# Side-chain replacements in a nanobody against an alphaproteobacterial DNA-binding protein

The nanobody covered a largely charged surface on its target, a DNA-binding protein from Alphaproteobacteria: one helix with an exposed phenylalanine, the loop after it, and the edge of another helix. None of these binders was made or assayed, so all structures and outcomes are computed predictions.

Target sequence: MQDWRAIVGKNIRRIRQQRRMTQEKLAFESELDLTYIGGIERGRRNPSLLAMARIAEALSVPLVKLLAD

Starting nanobody: EVQLVESGGGLVQPGGSLRLSCAASGRTSSIIKMAWFRQAPGQEREFVAGINVGSGTTLYADSVRGRFTNSRDNSKNTLYLQMNSLRAEDTAVYYCAARVTRSVGGTTTVESYDYWGQGTLVTVSS

Co-folded model of the target and the binder:
Amino acid sequence: MQDWRAIVGKNIRRIRQQRRMTQEKLAFESELDLTYIGGIERGRRNPSLLAMARIAEALSVPLVKLLAD
Amino acid sequence: EVQLVESGGGLVQPGGSLRLSCAASGRTSSIIKMAWFRQAPGQEREFVAGINVGSGTTLYADSVRGRFTNSRDNSKNTLYLQMNSLRAEDTAVYYCAARVTRSVGGTTTVESYDYWGQGTLVTVSS
């Protein structure tokens, strides 16, 4: 089984950087804690489905894009 | 309904400091974000600083980063903007805004906020 925390974290970081968005802005837009966003991107946190949905909305992508391998 | 009342505006010399307050009343438990916007004469309202009510995460416009500090007193439902090292270009009417609607997209635009105060004038002049 793949490490989904690492996959999601890499996808979030990549998409965020493509939009030239700081982690601070992503946290503000998604209504999540900045430390939590950082941990998610590094693959150290297991974000809930709803947290991922908020992040996807803030990044203007479908939720499935966060899961794409 | 949410009501927002700004205070603390005034005339200040360049390099000076000023602290704005925004008191929220009414259905304040529904507020998810609060922000300061400003509007100089002949300009559109622009985002200055925002804060998430739940997480406390703040965001600043590049033009004020390092000079302005946004903070909130949850017990008083009051948003503060501490403005230091003021410049002539900071002269504007400052508006407090609150968002209660969870929606998709950016939150630094005027359209992202549901309730607005009447504004408080800040003039930076020698």

Numbering is sequential along each chain and follows no antibody scheme. At the start, binder K33 in CDR1 and N52, T57 and L59 in CDR2 lay along target residues E24 to E31, while framework R65 paired with target E24. From CDR3, R102, V104 and T107 reached target E31, E57 and E29, respectively.

## Design 1: V104S

Binder V104 rested against target E57. The change to serine was predicted to increase affinity, and this design became the current lead.

S104 only grazed E57. Elsewhere, binder T108 gained a hydrogen bond to target K25, and binder K33 lost its packing and salt bridge with target E31. A small polar residue may have suited the acidic neighbor better than valine did.

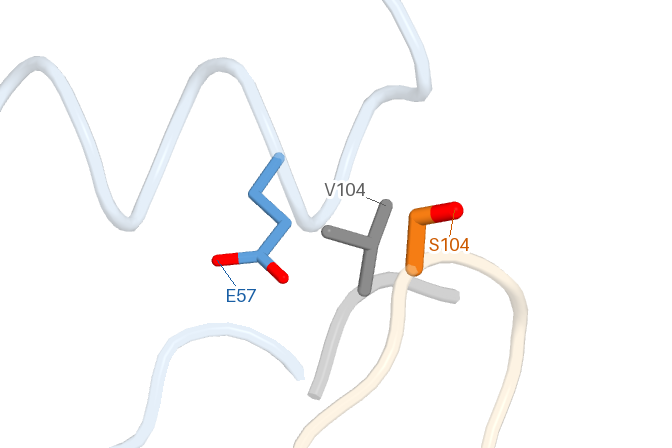
V104S beside target E57, with the old side chain gray, the new one orange and the target blue. In every panel, a dashed line is a polar contact in that particular model; the text counts only contacts that most of the models share.

## Design 2: T107I

Binder T107 lay against target E29, hydrogen-bonding to it through both backbone and side chain. Isoleucine was flagged in the prediction as probably far looser than the current lead.

No reliable binding pose emerged. Isoleucine adds bulk and removes the hydroxyl, which likely left the carboxylate without a partner.

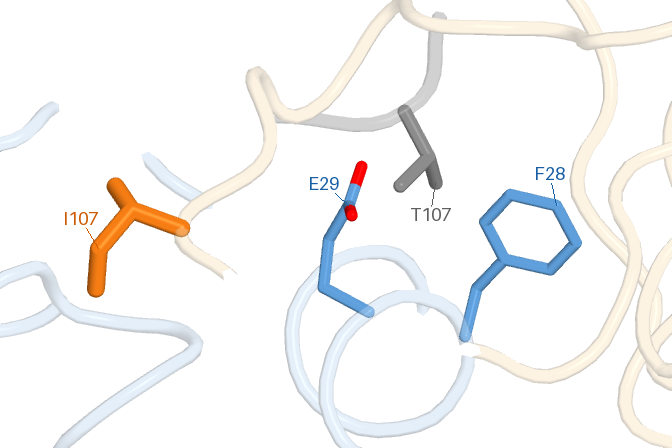
T107I laid onto the earlier design's pose, with target F28 and E29.

## Design 3: I51V+L59N

Binder I51 skimmed target F28, while L59 lay across target E24, K25 and F28. Given both replacements, binding was expected to be greatly diminished.

The complex could not be modelled with confidence. Losing leucine's hydrophobic cover over F28 was a plausible cause, though I51V may have contributed.

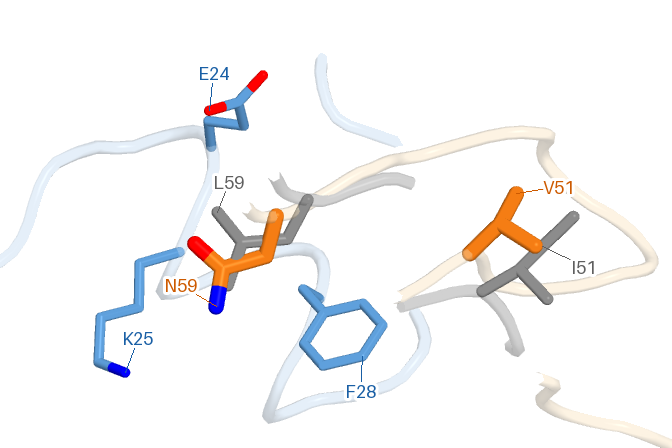
I51V+L59N with target E24, K25 and F28.

## Design 4: T58E+L59I

Binder T58 had marginal contact with target F28, beside the patch covered by L59. This pair was predicted to decrease affinity sharply.

I59 still covered target E24, K25 and F28, and E58 brushed E24. Other contacts even appeared, including a salt bridge from binder K33 to target E31, so the contacts did not explain the loss. Repulsion between the glutamates or a poorer fit of β-branched isoleucine remained possibilities.

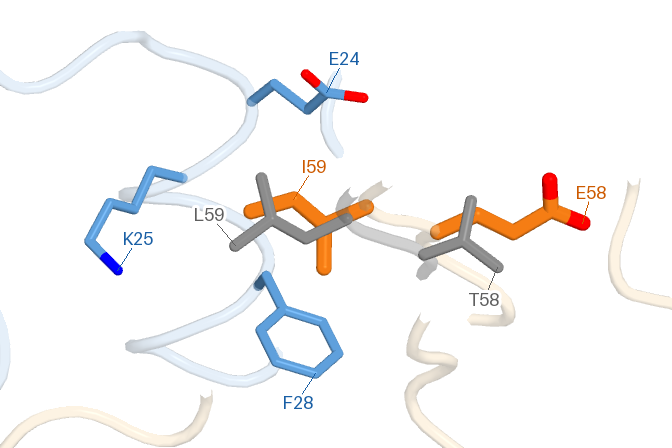
T58E+L59I with target E24, K25 and F28.

## Design 5: N52T+T107S

Binder N52 sat against target F28 and E31 and hydrogen-bonded to the F28 backbone, while T107 held target E29. The prediction marked the pair as probably tighter, and both replacements joined V104S in the current lead.

T52 kept the packing without the hydrogen bond. S107 retained the bonds to E29 and now leaned on F28. Binder K33 gained a salt bridge to E29, a hydrogen bond to its backbone, and packing against E31. The compact side chains may have let the lysine settle better, but neither replacement could be credited alone.

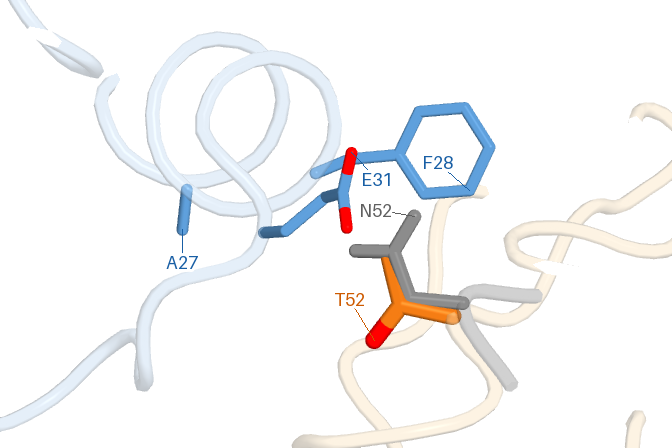
N52T with target A27, F28 and E31.

## Design 6: K33I+S55G

Besides pairing with target E29, binder K33 bonded to the backbone of F28 and E29. Binder S55 bonded to the target E31 backbone and touched L32. With both replaced, much weaker binding was expected.

I33 kept only packing against F28, G55 made no lasting contact, and binder Y60 lost its backbone hydrogen bond to target E24. Stripping donors and a positive charge from this acidic helix end probably caused the drop.

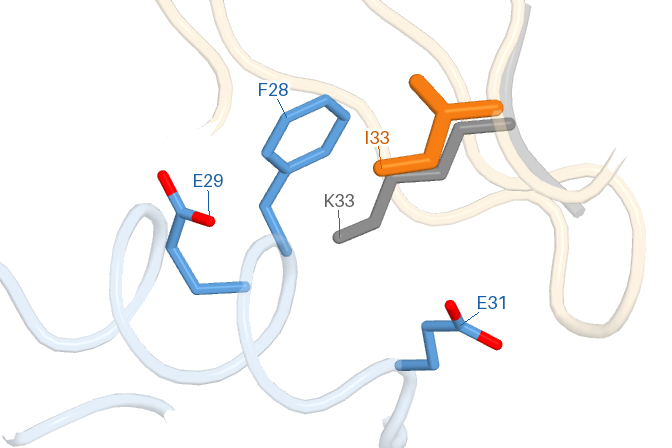
K33I with target F28, E29 and E31.

## Design 7: T57M+S107Y

Binder T57 touched target A27 and F28 and bonded to the L32 backbone, while S107 engaged target F28 and E29. The change was predicted to lower affinity greatly.

The nanobody shifted. M57 reached target D33 but lacked the hydrogen bond, and Y107 left E29 to graze target E57. Binder E111 gained a salt bridge to target K25, while binder S55 and Y60 lost their hydrogen bonds. The larger side chains likely did not fit where small hydroxyl residues had.

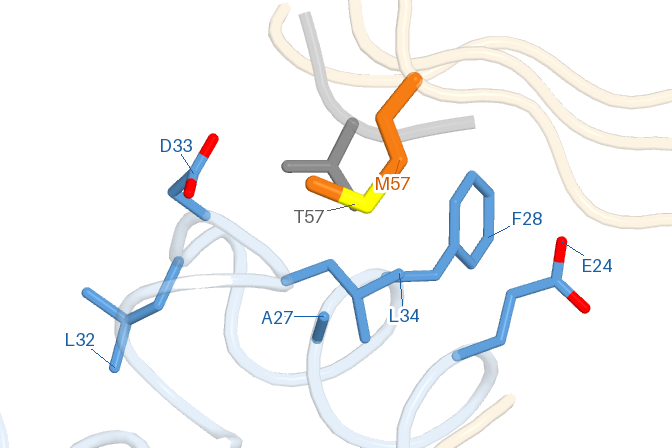
T57M with nearby target residues, including A27, F28, L32 and D33.

## Design 8: T58H

Binder T58 only skirted target E24 and F28. Histidine came out of the calculation as probably indistinguishable from the current lead and was not kept.

H58 stayed equally peripheral, which may explain the tolerance, although binder Y60 lost its bond to E24.

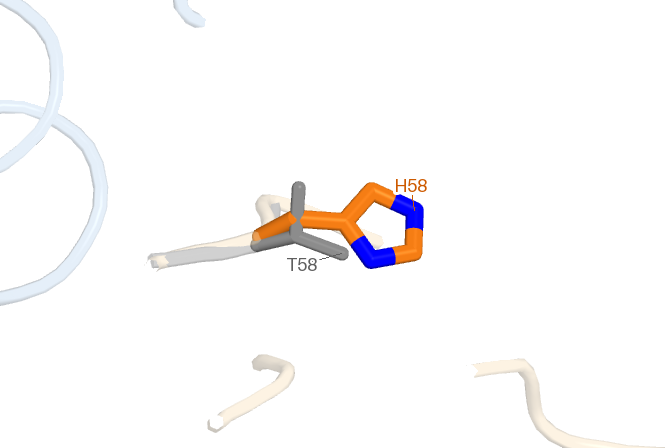
T58H, with no target residue close enough to be drawn.

## Design 9: S104I+Y113Q

In the current lead, the backbone of binder S104 hydrogen-bonded to target E57, and binder Y113 lightly touched target F28. Given these replacements, the expected binding was far poorer.

No dependable pose was found. A hydrophobic residue at 104 may have been unfavorable, consistent with V104S, or the tyrosine may have supported the shape of CDR3.

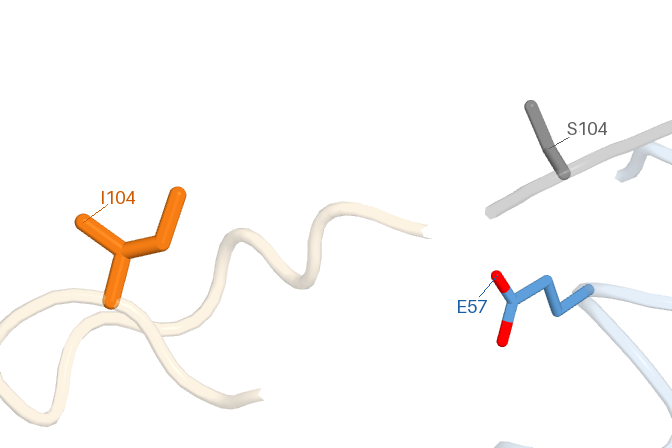
S104I laid onto the earlier design's pose, beside target E57.

## Design 10: G50S

Binder G50 lay just within reach of target F28. Serine here was predicted to reduce affinity severely.

The nanobody had no convincing placement. Since this replacement came alone, it suggested that glycine left necessary room for the phenyl ring or for the binder residues around it.

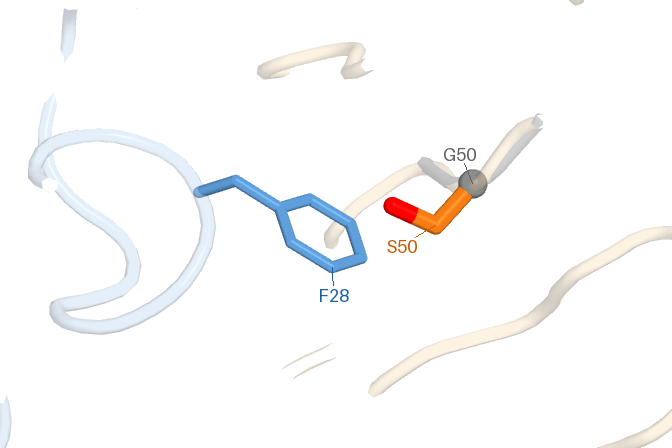
G50S laid onto the earlier design's pose, beside target F28.

## Design 11: G50Q+R102G

Binder G50 bordered target F28, and binder R102 formed a salt bridge with target E31 while close to the like-charged target R54. Modelling flagged the pair as probably much looser than the current lead.

The pose was again uncertain. Crowding at position 50 could have been enough, so the cost of removing the arginine remained unknown.

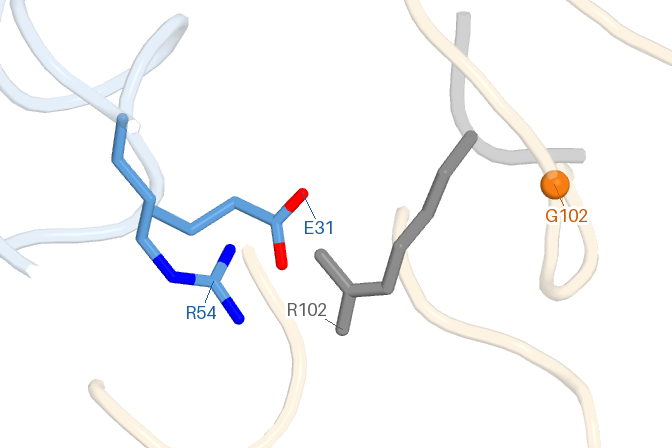
R102G laid onto the earlier design's pose, with target E31 and R54.

## Design 12: G50Y+T52N

Tyrosine replaced the glycine beside target F28, and binder T52, which contacted target F28 and E31, reverted to asparagine. Binding was expected to fall steeply.

No trustworthy complex resulted. Asparagine had been compatible with a defined pose earlier, making the bulky tyrosine the likelier cause.

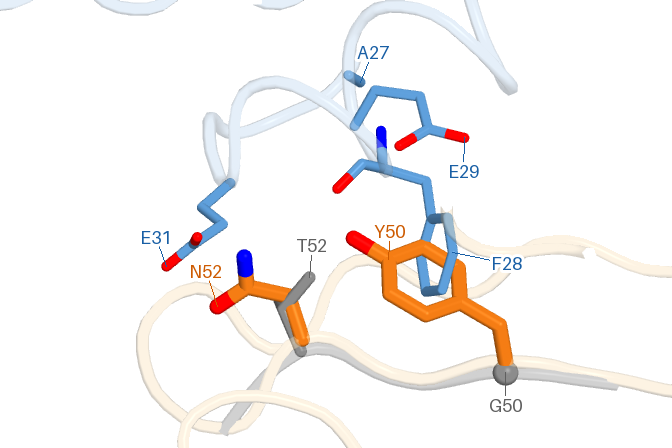
G50Y+T52N laid onto the earlier design's pose, with target A27, F28, E29 and E31.

## Design 13: S55K+L59N

Binder S55 held the target loop at E31 and L32, and L59 spanned target E24, K25 and F28. Together the replacements brought a large decrease in predicted affinity.

K55 merely brushed target E31 and D33, while N59 kept K25 and F28 but lost E24. A positive charge near acidic residues apparently could not make up for a lost hydrogen bond and reduced hydrophobic packing.

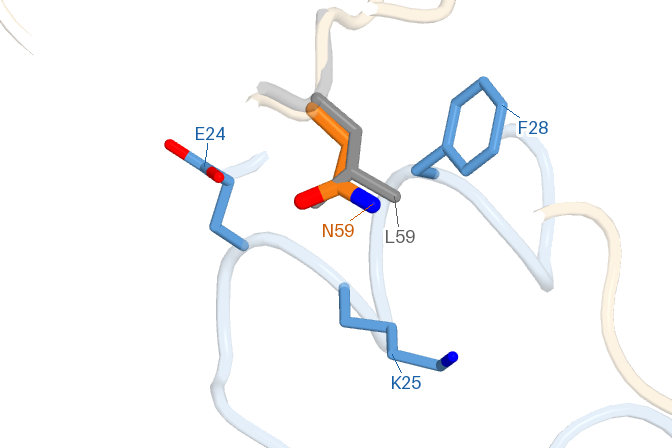
L59N with target E24, K25 and F28.

## Design 14: G106S+D114N

In CDR3, G106 had slight contact with target E29, and D114 had no consistent target partner. The pair was computed to be probably tighter, and both replacements entered the current lead.

S106 formed a hydrogen bond to target K25, while N114 remained unengaged. The new bond was a plausible source of the gain, but shedding a negative charge may also have helped against this acidic site.

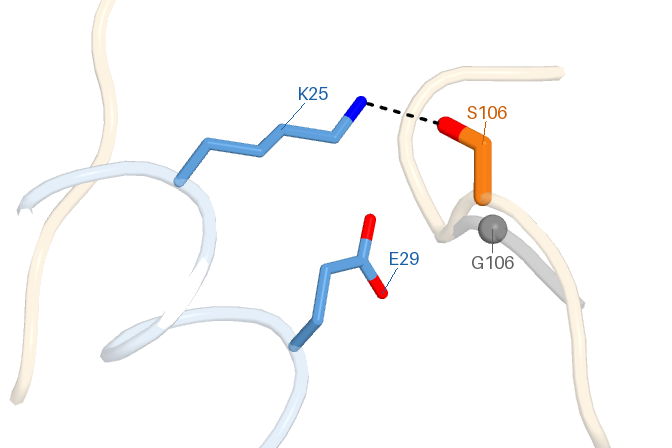
G106S with target K25 and E29.

## Design 15: T57W+S103K

Binder T57 nestled against target A27 and F28 and bonded to the L32 backbone, whereas S103 hardly met target E57. Given this pair, the model expected greatly diminished binding.

W57 traded its position's contacts for packing against target L34, and K103 stayed marginal. Binder K33 gained a salt bridge to target E31, but binder S55 and Y60 lost their hydrogen bonds, as in the design containing T57M. That recurrence pointed toward bulk at position 57, although neither design isolated it.

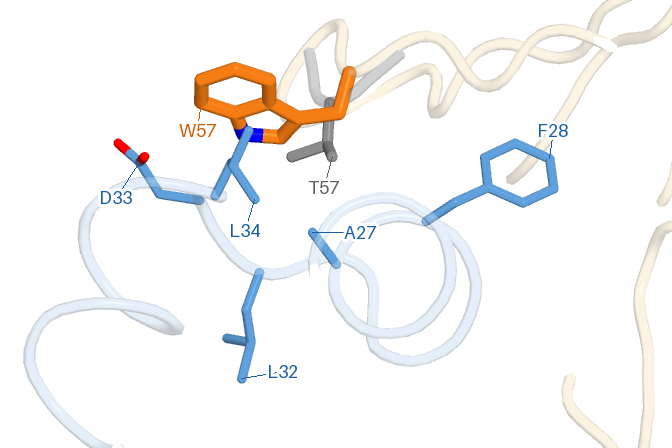
T57W with target A27, F28, L32, D33 and L34.

## Design 16: G105H

Binder G105 lay at the fringe of target E29 and S60. Histidine was predicted to leave affinity about the same and was not carried forward.

H105 only grazed E29, suggesting that there was room for a side chain but little for it to grip.

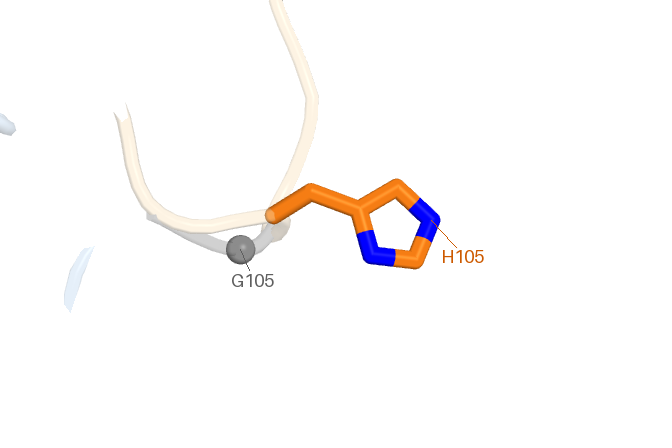
G105H, with no target residue close enough to be drawn.

## The final design and what the target favored

The best overall was design 14, carrying N52T+V104S+G106S+T107S+D114N. It was predicted to bind far better than the starting nanobody, with moderate confidence in the modelled interface.

Final sequence: EVQLVESGGGLVQPGGSLRLSCAASGRTSSIIKMAWFRQAPGQEREFVAGITVGSGTTLYADSVRGRFTNSRDNSKNTLYLQMNSLRAEDTAVYYCAARVTRSSGSSTTVESYNYWGQGTLVTVSS

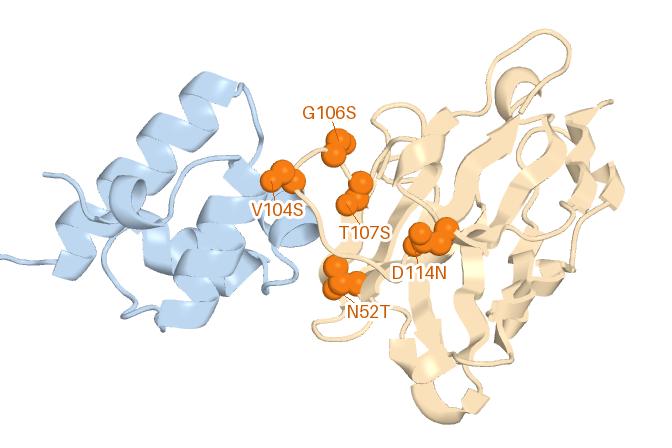
The final complex, with the target pale blue, the binder pale orange and side chains that differ from the start as orange spheres.

The predictions favored a binder that enclosed target F28 and supplied hydrogen bonds to the polar groups around it. Binder L59 and T52 provided close packing, with G50 apparently leaving space. Positive side chains met the target's glutamates: K33 at E29, R102 at E31 and R65 at E24, though none was tested alone. Small hydroxyl residues suited binder positions 55 and 57 against the target loop's backbone, 106 beside target K25, and 107 beside target E29. Serine was also preferred to valine at 104.

The predictions disfavored every side chain tried at binder position 50, as well as designs that replaced K33 or L59, removed the hydroxyl at 55, or put bulky residues at 57 or 107. Histidine at the peripheral positions 58 and 105 offered no predicted gain.